# Replacements in an antibody Fv against fungalysin

Our target is fungalysin from Paxillus involutus ATCC 200175: MSLWTRNLTFKSNDLGHDATLVLIFDKDIQGIYRDTSQVCWKALEFPAQGQYSANATFQNQIAFVKPEVEGGVIVGASAYTFVGFGQQTTLTKDGNNAYKFSTPAVVMGLPGMKNGCPDSEDVAMGIAGSNPGAPPVPALYFSDVPSKALLNSQFNPDLSAYITSQYREGEIIRGQVSSPVIWNYNLARLRESTTWALTYDPATGQYMLTQE

Our starting Fv, numbered sequentially along each chain: VH: DVQLQESGPSLVKPSQTLSLTCSVTGDSITNNFWSWIRKFPGNRLEYMGFVASEDLTNYNPSLKSRISITRDTSKNQYYLDLNSVTTEDTATYYCANNLLEYWGQGTLVTVSA VL: DIVLTQSPATLSVTPGNSVSLSCRASQSVFGYLHWYQQKSHESPRLLIKYASRLMSGIPSRFSGSGSGTDFTLSINSVETEDFGMYFCQQSNDDPVTFGGGTKLEIK

Here is the predicted structure of the unmutated complex.
């Protein structure tokens, strides 16, 4: 399994309204863990007037994160590690109660993350950023992962887009997004670079994303 | 639609190396992790190990000094080598993907003097 | 290693009746327990993954339940093509291990 990248370019031209395009991954991952929340992965703001372009880059490299949360938003990480295909890592607290992830190693069973802490822990799954060495961008949030439990890292890159100002990047989404899905694609099925035009149709009152 | 097929000798003498080939069709071998499993007489199954896309491997500790799993991306094949076999290595050997969703048909290998 | 103990070792049933097969783990595997069927002269076939998720193409008379250490595979109204061996397998801990199997045979 090799790493691949998807570059998504979203453009507007005289949209007529300020709009926020929110990108959210599906929470249907391989595994058993049920207490999963989506996270607002990207929130791209488009002005009402003029031409504008915004980008989102996805790489199929996943990280596990011990998140720092303030007001329902992931604002940082106490620890994180990127995992490769087939690798598993274990979250622990060291002798100073600091969180760490073990060096990832390939396993015969399911890849992912084990909670090696004595208590249940909240954990996030993140996506590699565009810069080498940048911390991961959160995509999914897992509440109360039991001690010794495994989270599977087999992530399905099914991405949905919404027009809503309700969320900001890193915000844990409780429940469902109330706005309609205007765009949905599995990123593994797209070309490496794609460009999408954001338009507003006054006849229907709806936003659309169409491929250029 | 991925297909796997084992090939190799059906009879191996004790102390020799058992060598098997798995041929993969319908996908590139670089797109998955590839496993060997064996079933002993009496229906006991044992997961033997896998080879990953970068020729990284992980082996059942019960076999670790005797087993080698390798791949050849140009032939779209991967291989099992089990050294110093005894009659207790008599089993049906299966190749499979890492998630054990796709299995080969199996090949019986008898270890006998 | 996690030991999976399947019971009974053999289960005789008249077609049309329902059966339940047990798999017990020596320690918790949470829900990372999978079920396979193996008919004579065939390779294993994955029926259920993650304790209860039925694989595509598997008849709905098969179902799975359980978590932690105790798991059950149920077959409602057994059909003649269902006879054979059934194995459970855990993927929570390395090494991956299998149960000893339950043979389902005609009564």
């Amino acid at each position: 399994m090799s790493l691949w990248t998807r570059n998504l370019t979203f453009k507007s031209n005289d949209l007529g309204h300020d709009a926020t395009l929110v990108l959210i991954f599906d929470k249907d991952i391989q595994g058993i863990y049920r207490d999963t929340s989506q996270v607002c992965w990207k929130a791209l703001e488009f002005p009402a007037q003029g031409q504008y372009s915004a980008n989102a880059t996805f790489q199929n490299q996943i990280a596990f994160v011990k998140p720092e949360v303030e007001g329902g938003v992931i604002v940082g990480a106490s620890a994180y590690t990127f995992v490769g295909f087939g690798q598993q890592t274990t979250l622990t607290k060291d002798g100073n109660n600091a969180y760490k992830f073990s060096t990832p190693a390939v396993v015969m069973g399911l890849p992912g993350m084990k909670n090696g802490c004595p208590d249940s822990e909240d954990v996030a799954m993140g996506i590699a950023g565009s810069n080498p060495g940048a911390p991961p961008v959160p995509a999914l949030y897992f509440s109360d992962v039991p001690s010794k439990a495994l989270l599977n890292s087999q992530f399905n890159p099914d991405l949905s887009a919404y027009i809503t100002s309700q969320y900001r990047e890193g915000e844990i989404i409780r429940g469902q997004v109330s706005s309609p899905v205007i765009w949905n694609y599995n990123l593994a099925r797209l070309r490496e670079s794609t460009t999408w035009a954001l338009t507003y149709d006054p006849a229907t009152g709806q936003y659309m994303l169409t491929q250029e | 639609d991925v297909q796997l097929q084992e090939s190799g000798p059906s009879l191996v003498k004790p102390s020799q190396t058992l060598s098997l080939t798995c041929s993969v069709t319908g996908d590139s071998i670089t797109n998955n992790f590839w496993s060997w499993i064996r079933k002993f007489p009496g229906n006991r199954l044992e997961y033997m190990g896998f080879v990953a896309s970068e020729d990284l491997t992980n082996y059942n500790p019960s076999l670790k000094s005797r087993i080698s799993i390798t791949r050849d991306t140009s032939k779209n094949q991967y291989y099992l080598d089990l050294n110093s076999v005894t009659t207790e290595d008599t089993a049906t050997y299966y190749c499979a993907n890492n998630l054990l969703e796709y299995w080969g048909q199996g090949t019986l290998v008898t270890v006998s003097a | 290693d996690i030991v999976l103990t399947q019971s009974p070792a053999t289960l005789s049933v008249t077609p049309g009746n329902s059966v339940s097969l047990s798999c017990r783990a020596s320690q918790s595997v949470f829900g990372y327990l999978h079920w396979y069927q193996q008919k004579s002269h065939e390779s294993p076939r994955l029926l259920i993954k993650y304790a209860s998720r039925l694989m595509s193409g598997i008849p709905s008379r098969f179902s799975g339940s359980g978590s932690g250490t105790d798991f059950t595979l149920s077959i409602n109204s057994v059909e003649t093509e269902d006879f054979g061996m059934y194995f459970c397998q855990q993927s929570n801990d390395d090494p991956v291990t299998f149960g000893g199997g339950t043979k389902l045979e005609i009564k």

Every structure and binding outcome here is computed rather than measured.

## Trial 1: VL F30Y

We begin in CDR-L1, where VL F30 rests against target K148 and A149. VL F30Y is evaluated for its effect on binding, and the prediction is unfavorable. No reliable pose emerges, so we can only suspect that the added hydroxyl suits this spot poorly. The starting design remains our incumbent, the best so far.

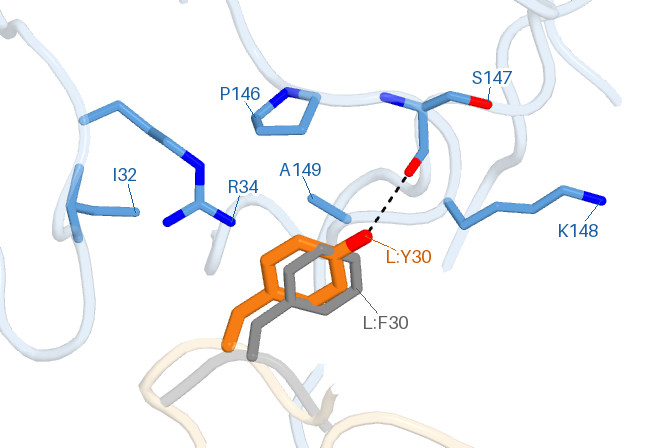
VL F30Y near target K148 and A149, with the old side chain gray, the new one orange and target residues blue. In every panel, a dashed line is a polar contact in that particular model; a bond that most other predictions lack is treated as absent in the text.

## Trial 2: VH Y59D and VL P95T

VH Y59 in CDR-H2 and VL P95 in CDR-L3 only graze target M108. With both replaced, the binder is predicted to hold the target less firmly. Its placement is uncertain, and such faint original contacts do not explain the loss.

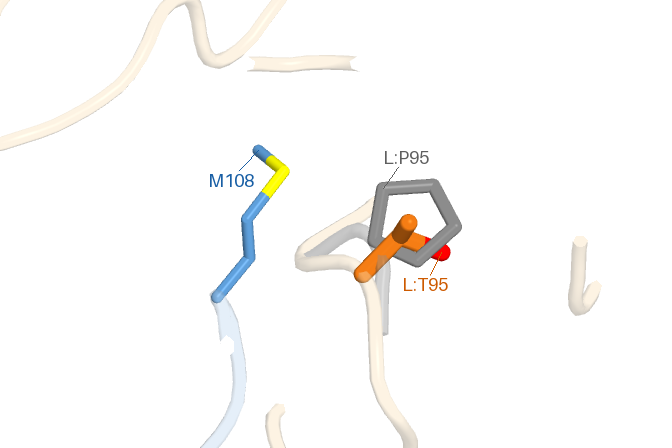
VL P95T beside target M108.

## Trial 3: VL D94P

In CDR-L3, VL D94 lies against target V107 and M108 and hydrogen-bonds to the backbone of M108 and G109. Predicted binding by the VL D94P variant trails that of the incumbent. We get no dependable structure, but proline cannot make those side-chain bonds and may distort the loop.

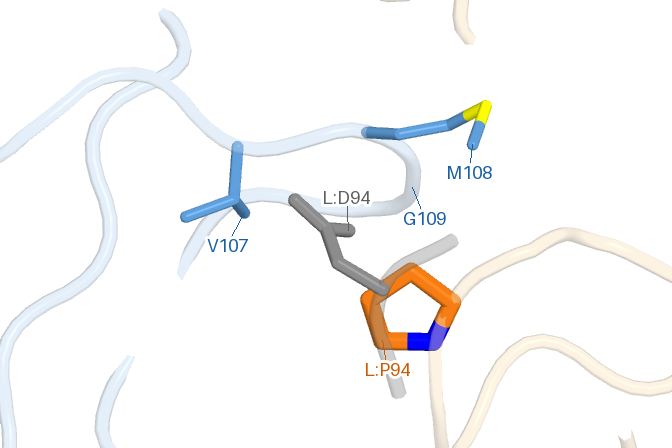
VL D94P beside target V107, M108 and G109.

## Trial 4: VL D94G

Now glycine replaces the same aspartate alongside target V107 to G109. With VL D94G, the binder is expected to bind less tightly. The pose is again unresolved. Perhaps this position needs a substantial side chain to cover the target's nonpolar surface.

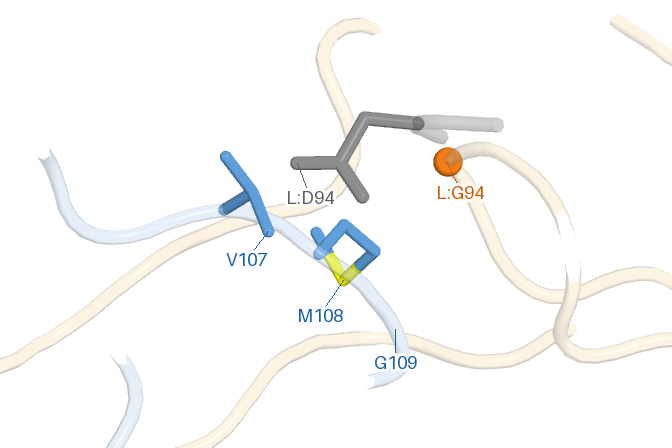
VL D94G beside target V107, M108 and G109.

## Trial 5: VH F33R and VL S91Q/D93W

VH F33 in CDR-H1 touches target F85 and G86. In CDR-L3, VL S91 meets target L110, and VL D93 forms a salt bridge with target K114. The replacements are evaluated together, and the computed call is unfavorable. No clear pose results. Putting charge beside a nonpolar ring or losing the salt bridge could each contribute.

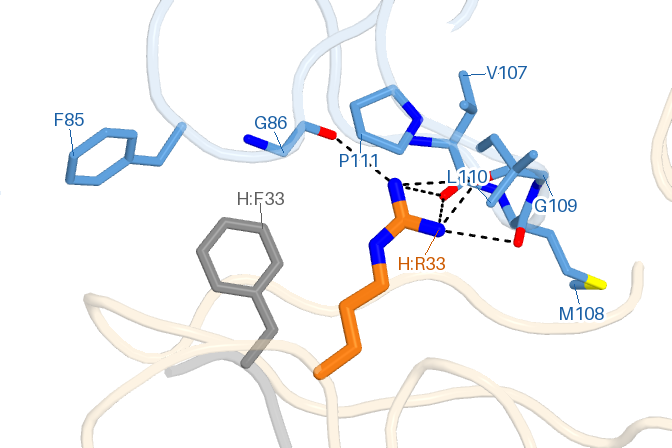
VH F33R near target F85, G86 and M108.

## Trial 6: VL F30M/Y50S/D94T

VL Y50 in CDR-L2 lies along target Q30, G31 and I32 and hydrogen-bonds to target N152. VL F30 covers target K148 and A149, and VL D94 meets target V107 to G109. With all three replaced, the modelled binder holds the target less firmly. Lacking a trustworthy pose, we can only suggest that losing aromatic surface is costly.

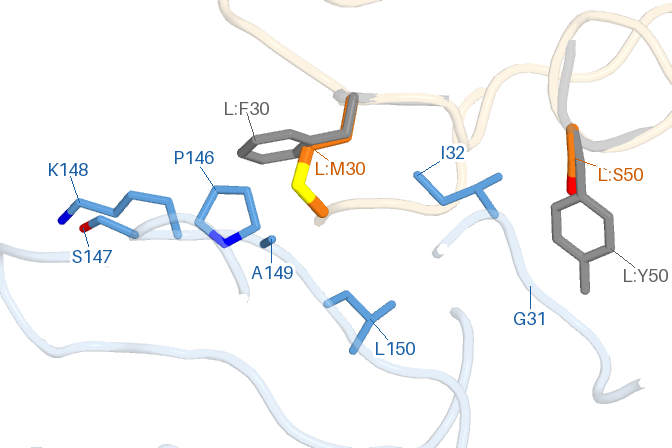
VL F30M/Y50S, overlaid on the incumbent's pose, near target G31, I32, K148 and A149.

## Trial 7: VL F30L/Y32F

Back in CDR-L1, VL F30 adjoins target K148 and A149, while VL Y32 contacts target I32, L110 and L150 and hydrogen-bonds to the L150 backbone. Computed binding by the VL F30L/Y32F variant falls behind the incumbent's. The geometry is uncertain. Phenylalanine lacks the bonding hydroxyl, though the leucine could equally be responsible.

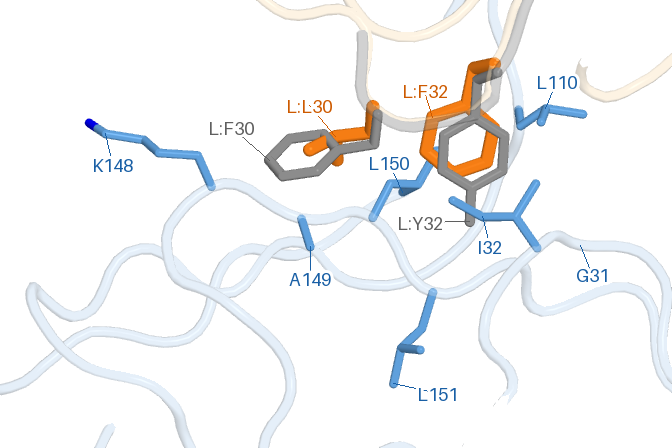
VL F30L/Y32F, overlaid on the incumbent's pose, near target I32, L110, K148 and L150.

## Trial 8: VH F33M/N58T and VL G31A

VH F33 sits against target F85 and G86. VH N58 in CDR-H2 bonds to the target's V106 backbone and touches its M108, while VL G31 in CDR-L1 brushes target I32. With these replacements, we expect the binder to bind less tightly. It cannot be placed reliably. Threonine may fall short of the backbone bond, but nothing isolates that effect.

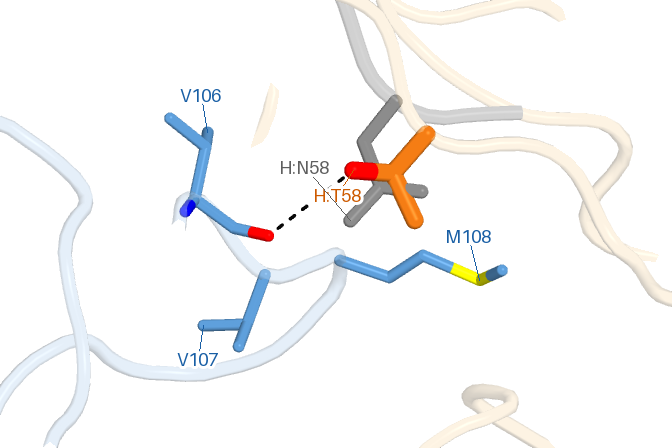
VH N58T beside target V106, V107 and M108.

## Trial 9: VH S53I and VL D94T

VH S53 in CDR-H2 hydrogen-bonds to the target backbone at M1, as VL D94 does at target M108 and G109. We evaluate the paired replacements for binding, and the prediction is unfavorable. There is no convincing pose. Both new side chains branch close to the backbone, which might fit these loops awkwardly.

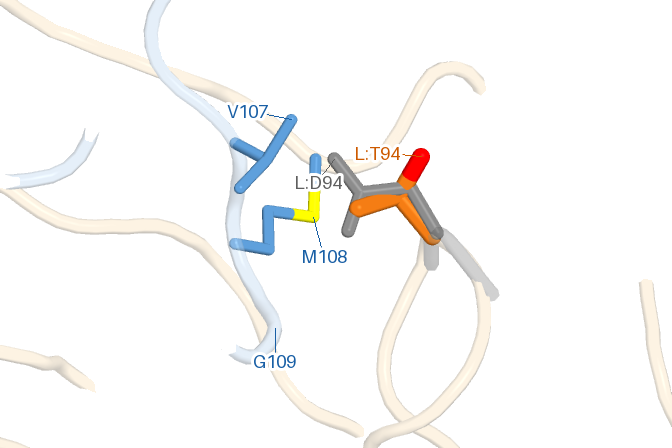
VL D94T, overlaid on the incumbent's pose, near target V107, M108 and G109.

## Trial 10: VL G31F

Here a large ring replaces VL G31, which only skims target I32. With VL G31F, the binder's predicted hold is less firm. Its new contacts are unknown, but the loop may need glycine's small size or flexibility. The starting design is still the incumbent.

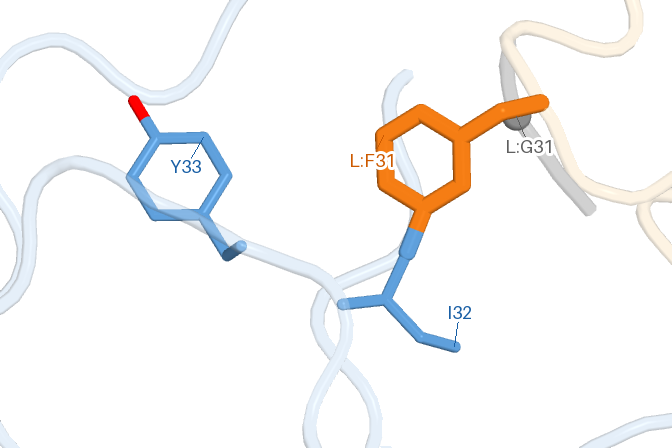
VL G31F beside target I32 and Y33.

## Trial 11: VH S53Y/L99T

VH S53 bonds to the target's M1 backbone, and VH L99 in CDR-H3 scarcely reaches target L110 and Q154. Predicted binding by the VH S53Y/L99T variant far surpasses that of the incumbent, and we carry both replacements forward.

VH Y53 now lies against target F85 and V106 and hydrogen-bonds to the F85 backbone, while VH T99 makes no lasting contact. Elsewhere, VL Y32 gains contact with target N152, including a backbone hydrogen bond, and VH T30 loses its backbone bond to target M1. Tyrosine plausibly suits this patch by offering both a ring and a hydroxyl, although neither replacement is tested alone.

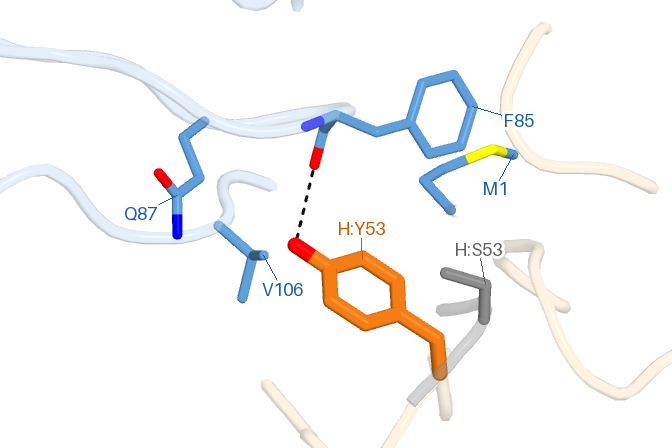
VH S53Y among target M1, F85, Q87 and V106.

## Trial 12: VH Y53I/T99F

Those positions change again, with VH Y53 engaging target F85 and V106 and VH T99 lacking a regular partner. With VH Y53I/T99F, the binder is expected to bind far less tightly, so we keep the incumbent. No credible pose appears. Isoleucine gives up both ring and hydroxyl, and phenylalanine may crowd CDR-H3; either could matter.

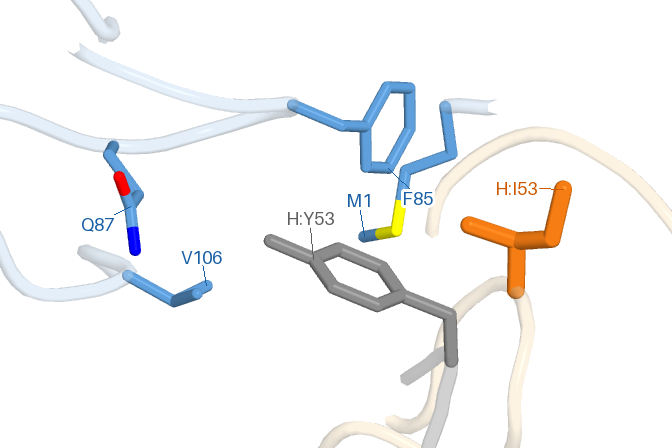
VH Y53I near target F85 and V106.

## Trial 13: VH F33M

In the incumbent, VH F33 contacts target F85, G86 and V106. VH F33M is evaluated alone, and the computed call is unfavorable, so phenylalanine stays. Methionine keeps target F85 and G86 but loses V106. That loss may outweigh a new hydrogen bond from VH Y53 to target Q87.

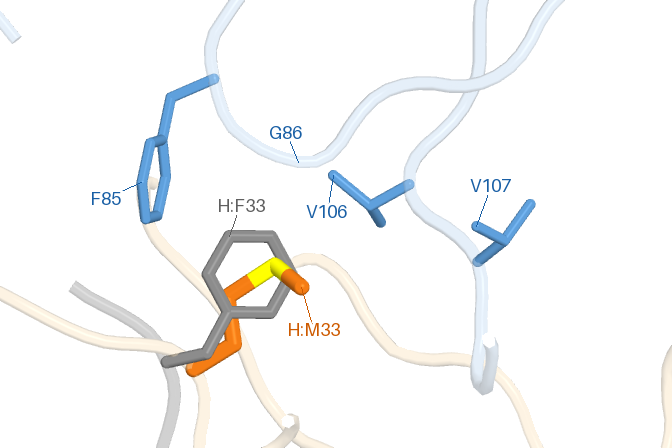
VH F33M among target F85, G86, V106 and V107.

## Trial 14: VH A52F

VH A52 in CDR-H2 has no consistent contact with the target. With VH A52F, the binder is predicted to hold the target far less firmly, and the incumbent stands. We have no reliable pose, but a bulky ring could displace the loop carrying VH Y53.

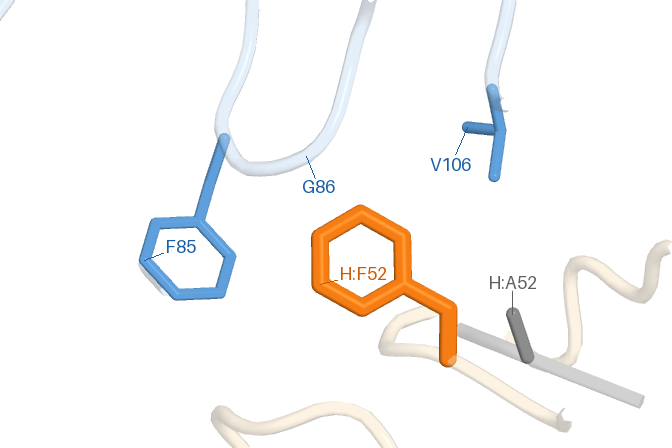
VH A52F near target F85, G86 and V106.

## Trial 15: VH T99L and VL Y32N/D94Y

VH T99, without a stable contact, reverts to leucine. VL Y32 touches target I32, L110, L150 and N152, bonding to the backbone of the last two. VL D94 touches target V107 and M108 and bonds to the M108 and G109 backbone. Modelled binding by this variant surpasses the incumbent's, and all three replacements go forward.

VH L99 now meets target L110, VL N32 keeps only the bond to target L150, and VL Y94 rests on target V107 without aspartate's bonds. Elsewhere, VH N98 reaches target G109, VL F30 reaches target P146, and VL N92 bonds to the target's K148 backbone. Meanwhile, VH Y53 leaves target V106, and VL Y50 and S91 lose hydrogen bonds to target N152 and L110, respectively. The interface seems to resettle, so we cannot credit any single replacement.

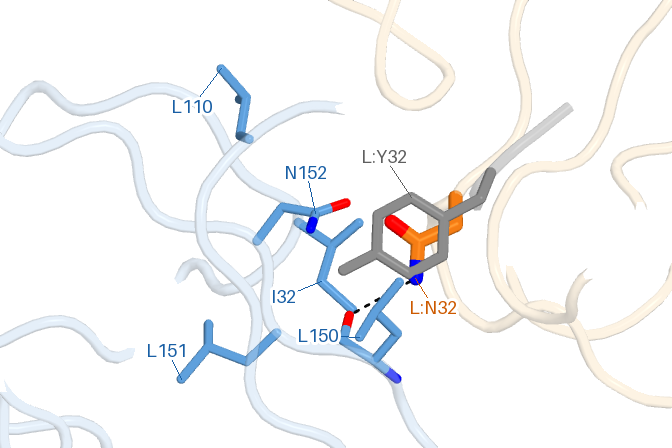
VL Y32N among target I32, L110, L150 and N152.

## Trial 16: VH F33M

We return to VH F33, which now touches target F85, G86, V106 and M108. With VH F33M, the binder is expected to bind more tightly, and this becomes the incumbent. Methionine retains all those partners and adds target G109. The same replacement lost ground in trial 13, so its flexible chain probably fits better in the surroundings left by trial 15.

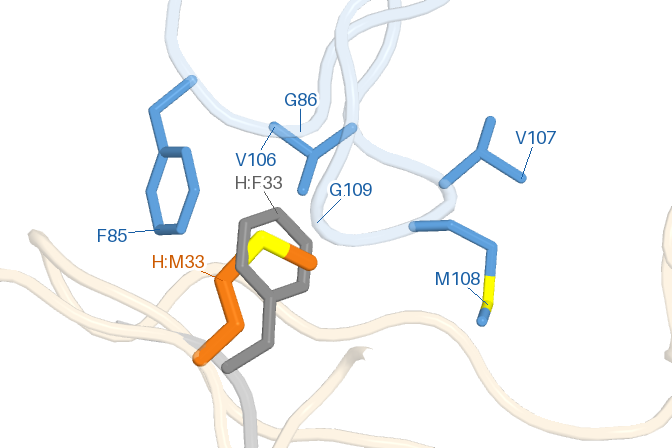
VH F33M among target F85, G86, V106, M108 and G109.

## The resulting design: VH F33M/S53Y and VL Y32N/D94Y

Our best design overall is: VH: DVQLQESGPSLVKPSQTLSLTCSVTGDSITNNMWSWIRKFPGNRLEYMGFVAYEDLTNYNPSLKSRISITRDTSKNQYYLDLNSVTTEDTATYYCANNLLEYWGQGTLVTVSA VL: DIVLTQSPATLSVTPGNSVSLSCRASQSVFGNLHWYQQKSHESPRLLIKYASRLMSGIPSRFSGSGSGTDFTLSINSVETEDFGMYFCQQSNDYPVTFGGGTKLEIK

Its interface is confidently modelled, and its predicted binding is far better than the starting design's.

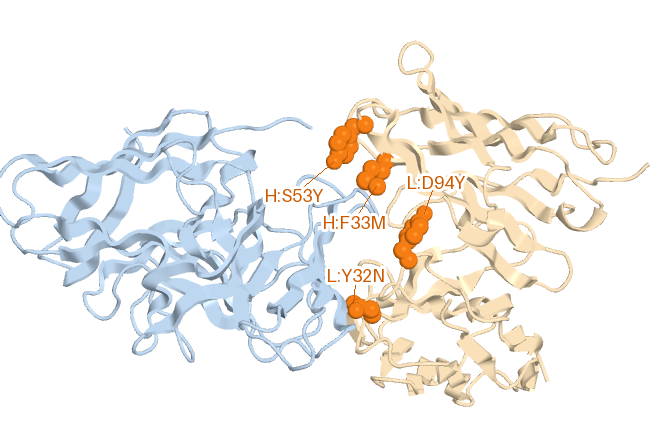
The whole final complex, with the target pale blue, the binder pale orange and side chains that differ from the start as orange spheres.

So what does this target want? Around target F85 and V106 to L110, the predictions favor nonpolar and aromatic cover from VH M33, F50, Y53, L56 and L99 and VL Y94 and V96. They also favor keeping the ring of VL F30 against target P146, K148 and A149.

The favored polar contacts mostly reach the target's backbone: VH Y53 to F85, VH N58 to V106, VL R53 to I29, VL N32 to L150, and VL N92 to K148 and L150. Acidic VL D93 pairs with target K114.

The predictions discourage phenylalanine at VH 52 or VL 31, tyrosine at VL 30, and proline or glycine at VL 94. Among the backgrounds tried, they favor methionine at VH 33 only alongside VH L99 and VL N32/Y94, so judge that choice together with its surroundings.